Engineer: The target is a DUF1330 domain-containing protein, and the site spans a helix and nearby loops. The binder is a nanobody, numbered sequentially along its chain.

Target: MSKGYWVVAYRSISDPAKSAAYVKLAVPVVEKAKGRFLTLGGQVVAHEAGVAERTVVIEFDSFELAVATHDSEDYQKALTVLGDGADRDFRIVEGAD

Starting nanobody: EVKLVESGGGLVQPGGSLRLSCAASGFDFDVYLMGWYRQTPGKQRDLVADILTKSYIRYGDSVKGRFTISRDNTKNTVYLQMNSLKPEDTAVYYCAAKSLVPDGLRYWGQGTQVTVSS

Folding the sequences together gives this model.
Amino acid sequence: MSKGYWVVAYRSISDPAKSAAYVKLAVPVVEKAKGRFLTLGGQVVAHEAGVAERTVVIEFDSFELAVATHDSEDYQKALTVLGDGADRDFRIVEGAD
Amino acid sequence: EVKLVESGGGLVQPGGSLRLSCAASGFDFDVYLMGWYRQTPGKQRDLVADILTKSYIRYGDSVKGRFTISRDNTKNTVYLQMNSLKPEDTAVYYCAAKSLVPDGLRYWGQGTQVTVSS
Repeated sequence: MSKGYWVVAYRSISDPAKSAAYVKLAVPVVEKAKGRFLTLGGQVVAHEAGVAERTVVIEFDSFELAVATHDSEDYQKALTVLGDGADRDFRIVEGAD
Repeated sequence: EVKLVESGGGLVQPGGSLRLSCAASGFDFDVYLMGWYRQTPGKQRDLVADILTKSYIRYGDSVKGRFTISRDNTKNTVYLQMNSLKPEDTAVYYCAAKSLVPDGLRYWGQGTQVTVSS
């Protein structure tokens, strides 16, 4: 069964307080789903249309689990808290293996 | 005001154990990457371990398998359990906190001395 990945590339964070409140709610959701952070808060180098902002990659045991975690009630509550506090390119992608 | 207070350092024989604690205040502990670094004279601070959640824990190569980092978000405290201590582990150990925002500052405690003496 192929892994699933959240690839969350931030373009900007306009409201750091909303972003922090979102993280507080989102991290337990990822942990409950046994998501594994592959990147978190590290250095970013940008090319082309890329933006040198926070870029988070999370691995899940399956693509279906990655999608279900995003669609879960608890994650959607976290998104409501984030509101317009950040602009993100959020992709869920199936792993090559 | 960000405040990090380390405790639990001391003198121990090789093969012994110590547990370091770091009490944190002045920030939202739950969303900070907490860690332990160590420094010997004349060298830069090296990562010993850091933790955000059970799903994001890193260890330096020389301590993996011997040290365990953990955190208690209800007590705003991060811990380092150090087992099978070696003379090479002798250093000043610093608690560190870093927010997840880009270019966020890393905050440091005053450090606690760990000495492993044969």

Analyst: Every structure and outcome here is computed, and none is measured. Initially, the binder's CDR1 meets target Val23 and Lys24, CDR2 covers target Val27, Glu31, Phe37 and Leu40, and CDR3 reaches target Leu40, Glu53 and Arg54.

Engineer: Does p.Leu52Phe + p.Lys98Gln in the binder improve or worsen binding?

Analyst: It improves predicted binding and becomes the running best. In CDR2, the larger Phe52 keeps leucine's contact with target Leu40 and adds Val27. In CDR3, Lys98 only grazes target Gly41, whereas Gln98 hydrogen-bonds to its backbone. Either mutation could explain the gain.

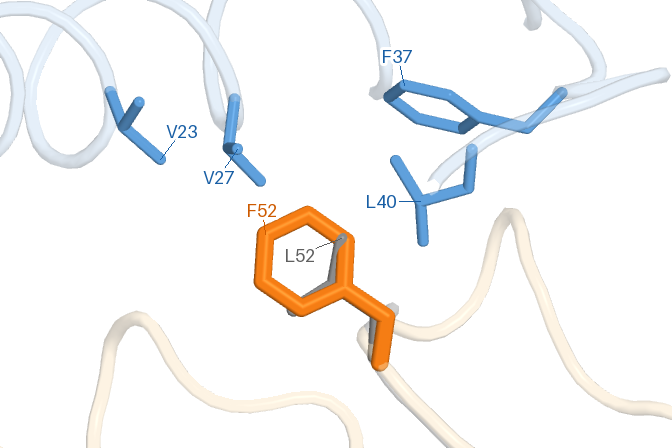
Binder p.Leu52Phe, old side chain gray and new orange, with target Val23, Val27, Phe37 and Leu40 in blue. In every panel, a dashed line is a polar contact in that particular model; only those that persist from model to model count as bonds in the text.

Engineer: What does p.Asp28Arg + p.Val31Ile do to binding?

Analyst: Decline, as predicted, so the running best stands. In CDR1, Arg28 replaces a salt bridge to target Lys24 with a probably repulsive positive charge, though binder Asp30 picks up a bridge. Ile31 keeps target Ala20 and Val23 but loses Lys24.

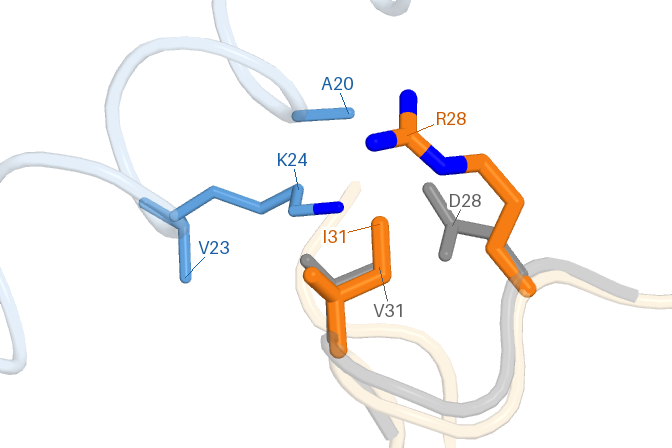
Binder p.Asp28Arg + p.Val31Ile with target Ala20, Val23 and Lys24.

Engineer: Would p.Ser55Arg + p.Val101Glu be a stronger or weaker candidate?

Analyst: Stronger, the prediction suggests, and both carry forward. CDR3 position 101 trades contact with target Ser19 for a salt bridge to Arg54, despite the target's negative Glu53 nearby. CDR2 position 55 moves from target Phe37 to Glu31 and Lys34. The new charge pair plausibly helps.

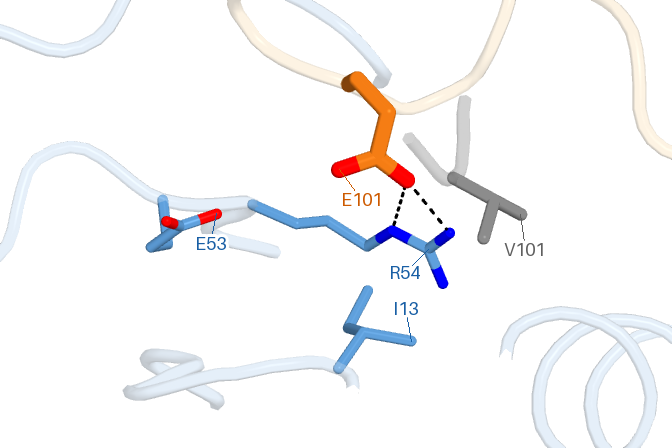
Binder p.Val101Glu with target Ile13, Glu53 and Arg54, the old binder overlaid on the new pose.

Engineer: Does p.Thr53Tyr + p.Glu101Trp reduce the binder's hold?

Analyst: Yes, the predicted hold is greatly reduced. In the running best, Thr53 hydrogen-bonds to target Glu31 and Glu101 pairs with target Arg54. Bulky aromatics may suit these polar spots poorly, but the variant cannot be placed reliably, so its contacts are unknown.

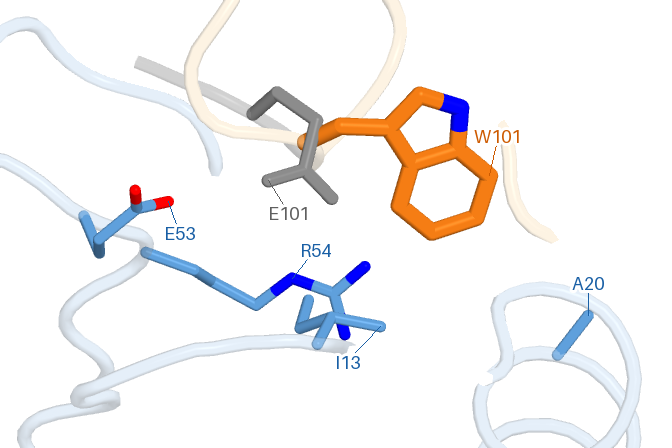
Binder p.Glu101Trp overlaid on the earlier pose, with target Ile13, Glu53 and Arg54.

Engineer: Does binding rise after p.Arg55Asp + p.Gln98Thr?

Analyst: No, predicted binding falls sharply. Where Arg55 rests against target Glu31 and Lys34, Asp55 brings a like charge to Glu31. Thr98, perhaps too short, loses the hydrogen bond to target Gly41.

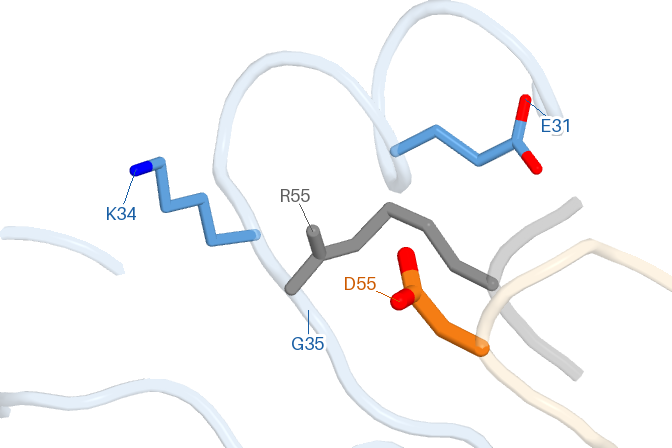
Binder p.Arg55Asp with target Glu31, Lys34 and Gly35.

Engineer: Does p.Tyr56Trp + p.Pro102Tyr improve or worsen binding?

Analyst: It worsens modelled binding greatly. Trp56 retains target Phe37 and Leu40, adding a hydrogen bond to the Phe37 backbone. Tyr102, however, leaves proline's seat among target Gln43, Val44, Glu53 and Arg54 for Pro16, and binder Leu100 loses contacts too. That CDR3 rearrangement may be the cost.

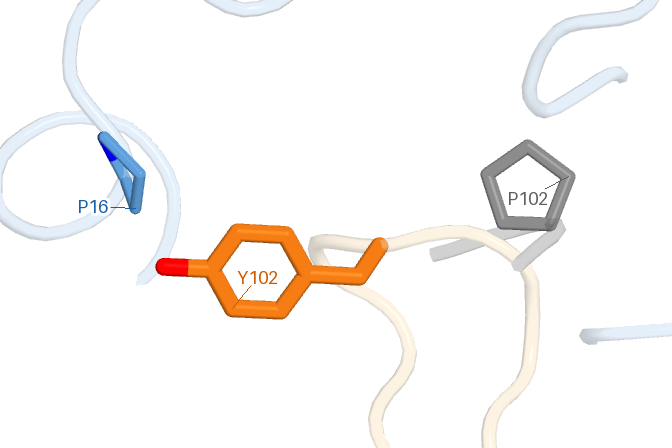
Binder p.Pro102Tyr with target Pro16, the old binder overlaid on the new pose.

Engineer: Sum up the consequence of p.Arg55Lys + p.Glu101Met.

Analyst: A steep predicted decline. Lys55 keeps target Glu31 but loses Lys34. Uncharged Met101 lies against target Ile13, which apparently fails to make up for the salt bridge to Arg54.

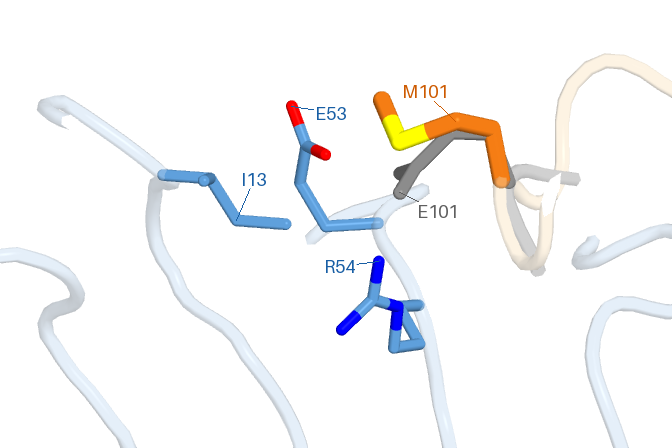
Binder p.Glu101Met with target Ile13, Glu53 and Arg54.

Engineer: Is p.Leu100Asp + p.Glu101Trp a stronger or weaker candidate?

Analyst: Far weaker, by prediction, with no dependable pose to explain it. The mutations remove both Leu100, which nestles against target Val23, Leu40 and Arg54, and the neighboring salt bridge. Burying aspartate in that largely hydrophobic spot would probably be costly.

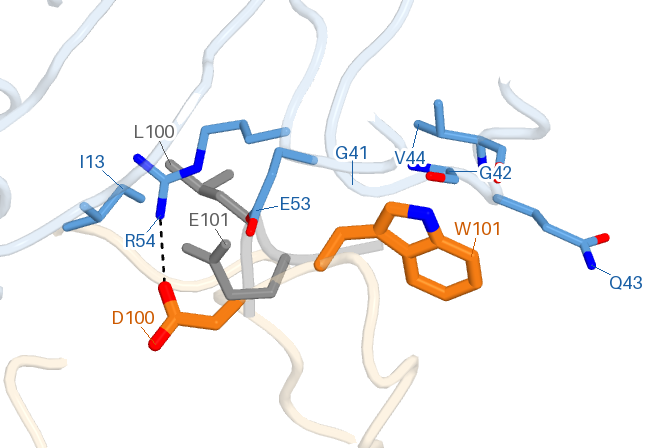
Binder p.Leu100Asp + p.Glu101Trp with target Ile13, Gly41, Glu53 and Arg54.

Engineer: Does p.Thr53Asp + p.Arg55Lys loosen the hold?

Analyst: Yes, the expected hold is much looser. Thr53 and Arg55 both touch target Glu31, and aspartate at 53 might repel it. That is only an inference, since this variant's placement is uncertain.

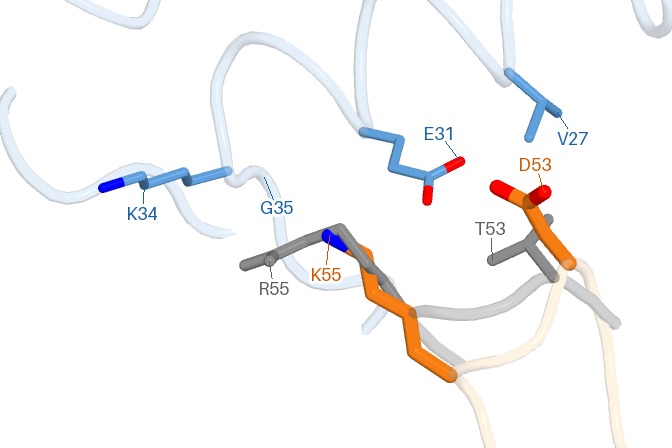
Binder p.Thr53Asp + p.Arg55Lys with target Val27, Glu31 and Lys34.

Engineer: Determine whether binding rises after p.Phe52Leu + p.Pro102Val.

Analyst: No, computed binding falls steeply, and no trustworthy pose emerges. The variant gives up the aromatic ring spanning target Val27 and Leu40, along with the proline beside target Val44 and Arg54, whose rigidity may help shape CDR3.

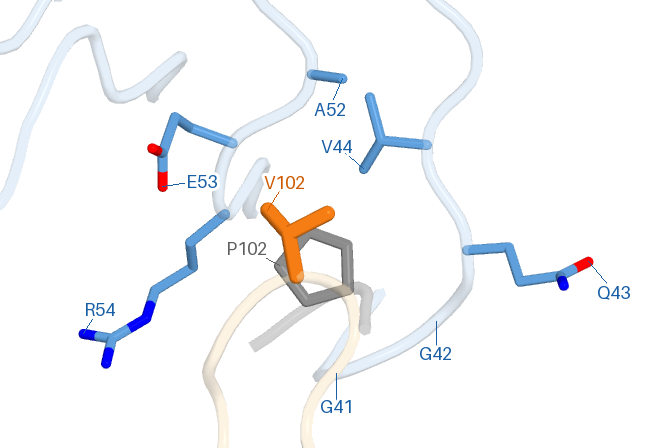
Binder p.Pro102Val with target Gln43, Val44, Glu53 and Arg54.

Engineer: Is binding better or worse with p.Glu101Asn + p.Pro102Tyr?

Analyst: Far worse, as modelled. Asn101 hydrogen-bonds to target Ser19 and Arg54 but lacks the charge for a salt bridge. Tyr102 again abandons proline's contacts for target Pro16. Either loss could matter.

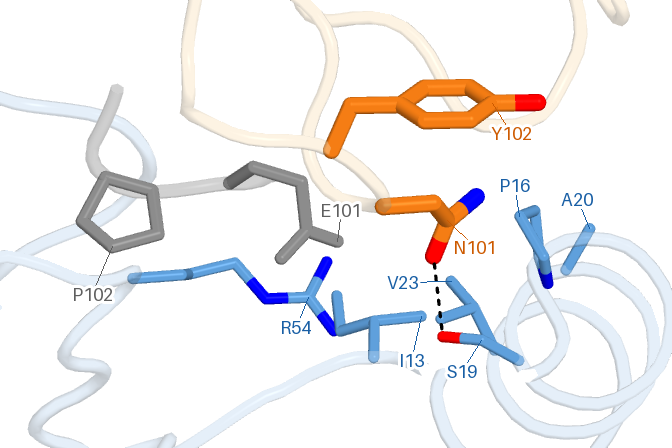
Binder p.Glu101Asn + p.Pro102Tyr with target Pro16, Ser19 and Arg54, the old binder overlaid on the new pose.

Engineer: Briefly, what follows from p.Thr53Val + p.Glu101Val?

Analyst: A large predicted decline. Valine resembles threonine in shape but has no hydroxyl, so position 53 loses its hydrogen bond to target Glu31. Val101 meets target Ser19 instead of Arg54. The pose shifts, and binder Gln98 loses its bond to target Gly41.

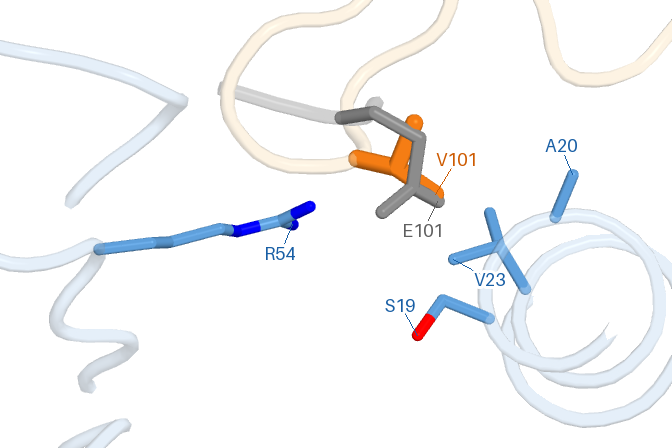
Binder p.Glu101Val with target Ser19, Ala20 and Arg54, the old binder overlaid on the new pose.

Engineer: Would p.Arg55Ser + p.Glu101Asp be stronger or weaker?

Analyst: Stronger, according to the prediction, making it the running best. Ser55 gives up arginine's packing against target Glu31 and Lys34 but bonds to Glu31 through its own backbone. The shorter Asp101 keeps the bridge to target Arg54 without crowding Glu53, which may ease repulsion.

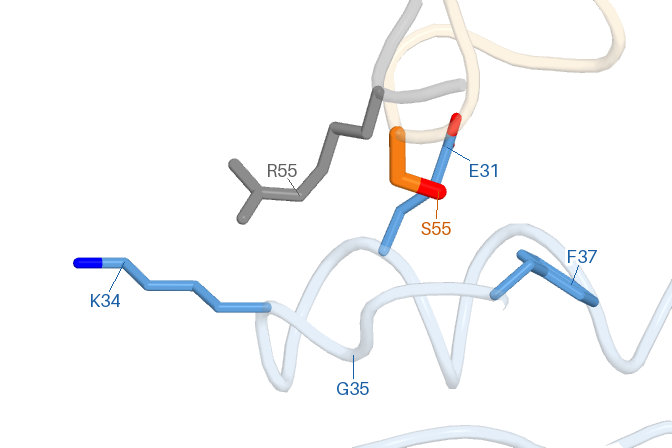
Binder p.Arg55Ser with target Glu31, Lys34, Gly35 and Phe37.

Engineer: Does p.Asp101Val + p.Pro102Asp reduce the hold?

Analyst: No, the predicted hold is about the same, and the running best stays. Val101 exchanges the salt bridge for target Ser19, Ala20 and Val23, while Asp102 moves to target Pro16. Binder Ser55 gains hydrogen bonds to the target backbone at Gly35 and Phe37, possibly compensating.

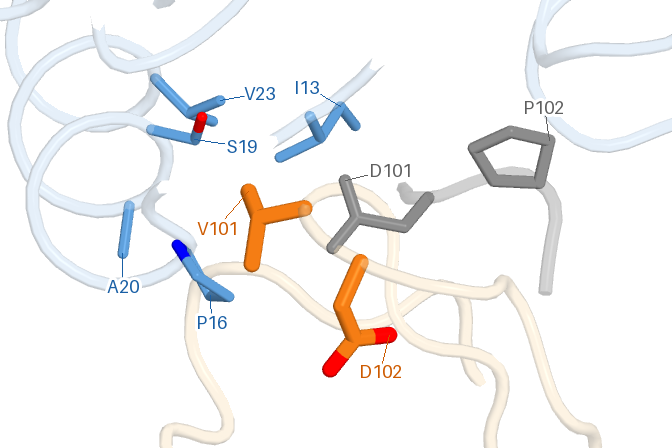
Binder p.Asp101Val + p.Pro102Asp with target Pro16, Ser19, Ala20 and Val23, the old binder overlaid on the new pose.

Engineer: Does binding rise with p.Thr53Glu + p.Tyr56Leu?

Analyst: No, it is predicted to fall a long way. Glu53 in the binder still touches target Val27 but loses threonine's hydrogen bond to Glu31, and binder Lys54 loses its backbone bond there too. Leu56 retains target Phe37 but no longer reaches Leu40.

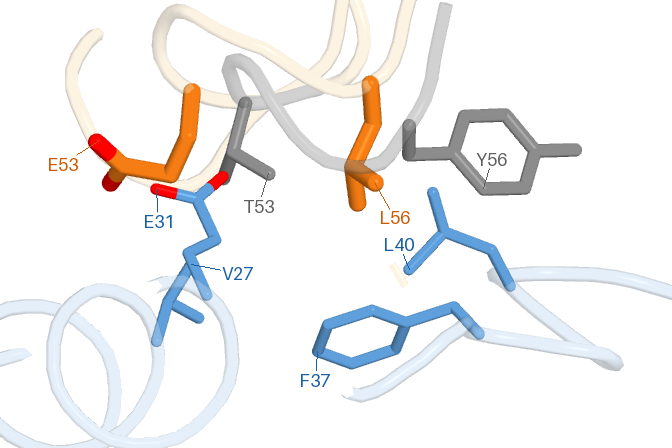
Binder p.Thr53Glu + p.Tyr56Leu with target Val27, Glu31, Phe37 and Leu40.

Engineer: Does p.Ser55Gly + p.Tyr56Phe improve or worsen binding?

Analyst: It worsens predicted binding severely. Ser55 bonds to target Glu31 and Tyr56 covers target Phe37 and Leu40, but the variant has no reliable pose to compare. Glycine may loosen CDR2, or tyrosine's hydroxyl may matter; the contacts do not settle it.

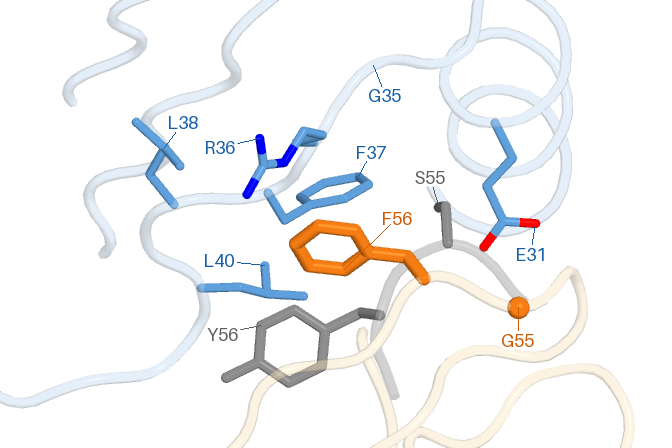
Binder p.Ser55Gly + p.Tyr56Phe with target Glu31, Gly35, Phe37 and Leu40.

Engineer: Which design is best overall?

Analyst: The one carrying p.Leu52Phe + p.Lys98Gln + p.Val101Asp, with position 55 back at serine. It is predicted to bind far better than the start, with a confidently modelled interface.

Final nanobody: EVKLVESGGGLVQPGGSLRLSCAASGFDFDVYLMGWYRQTPGKQRDLVADIFTKSYIRYGDSVKGRFTISRDNTKNTVYLQMNSLKPEDTAVYYCAAQSLDPDGLRYWGQGTQVTVSS

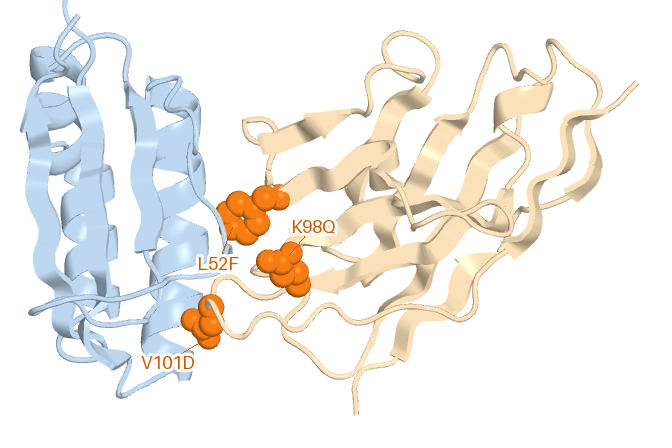
The whole final complex, target pale blue and binder pale orange, with side chains that differ from the start as orange spheres.

Engineer: What does this target want from a binder?

Analyst: The predictions favor hydrophobic packing bordered by matched polar groups, though paired mutations leave individual credit uncertain. Binder Phe52, Tyr56 and Leu100 cover target Val23, Val27, Phe37 and Leu40. Around them, Asp28 pairs with target Lys24, the small hydroxyl-bearing Thr53 bonds to target Glu31, and Gln98 reaches the backbone of target Gly41. A short acid at 101 suits target Arg54, with proline at 102, although valine followed by aspartate fares about equally.

The predictions disfavor positive charge beside target Lys24, acids facing target Glu31, charge in place of binder Leu100, and bulky aromatics at binder positions 53, 101 and 102.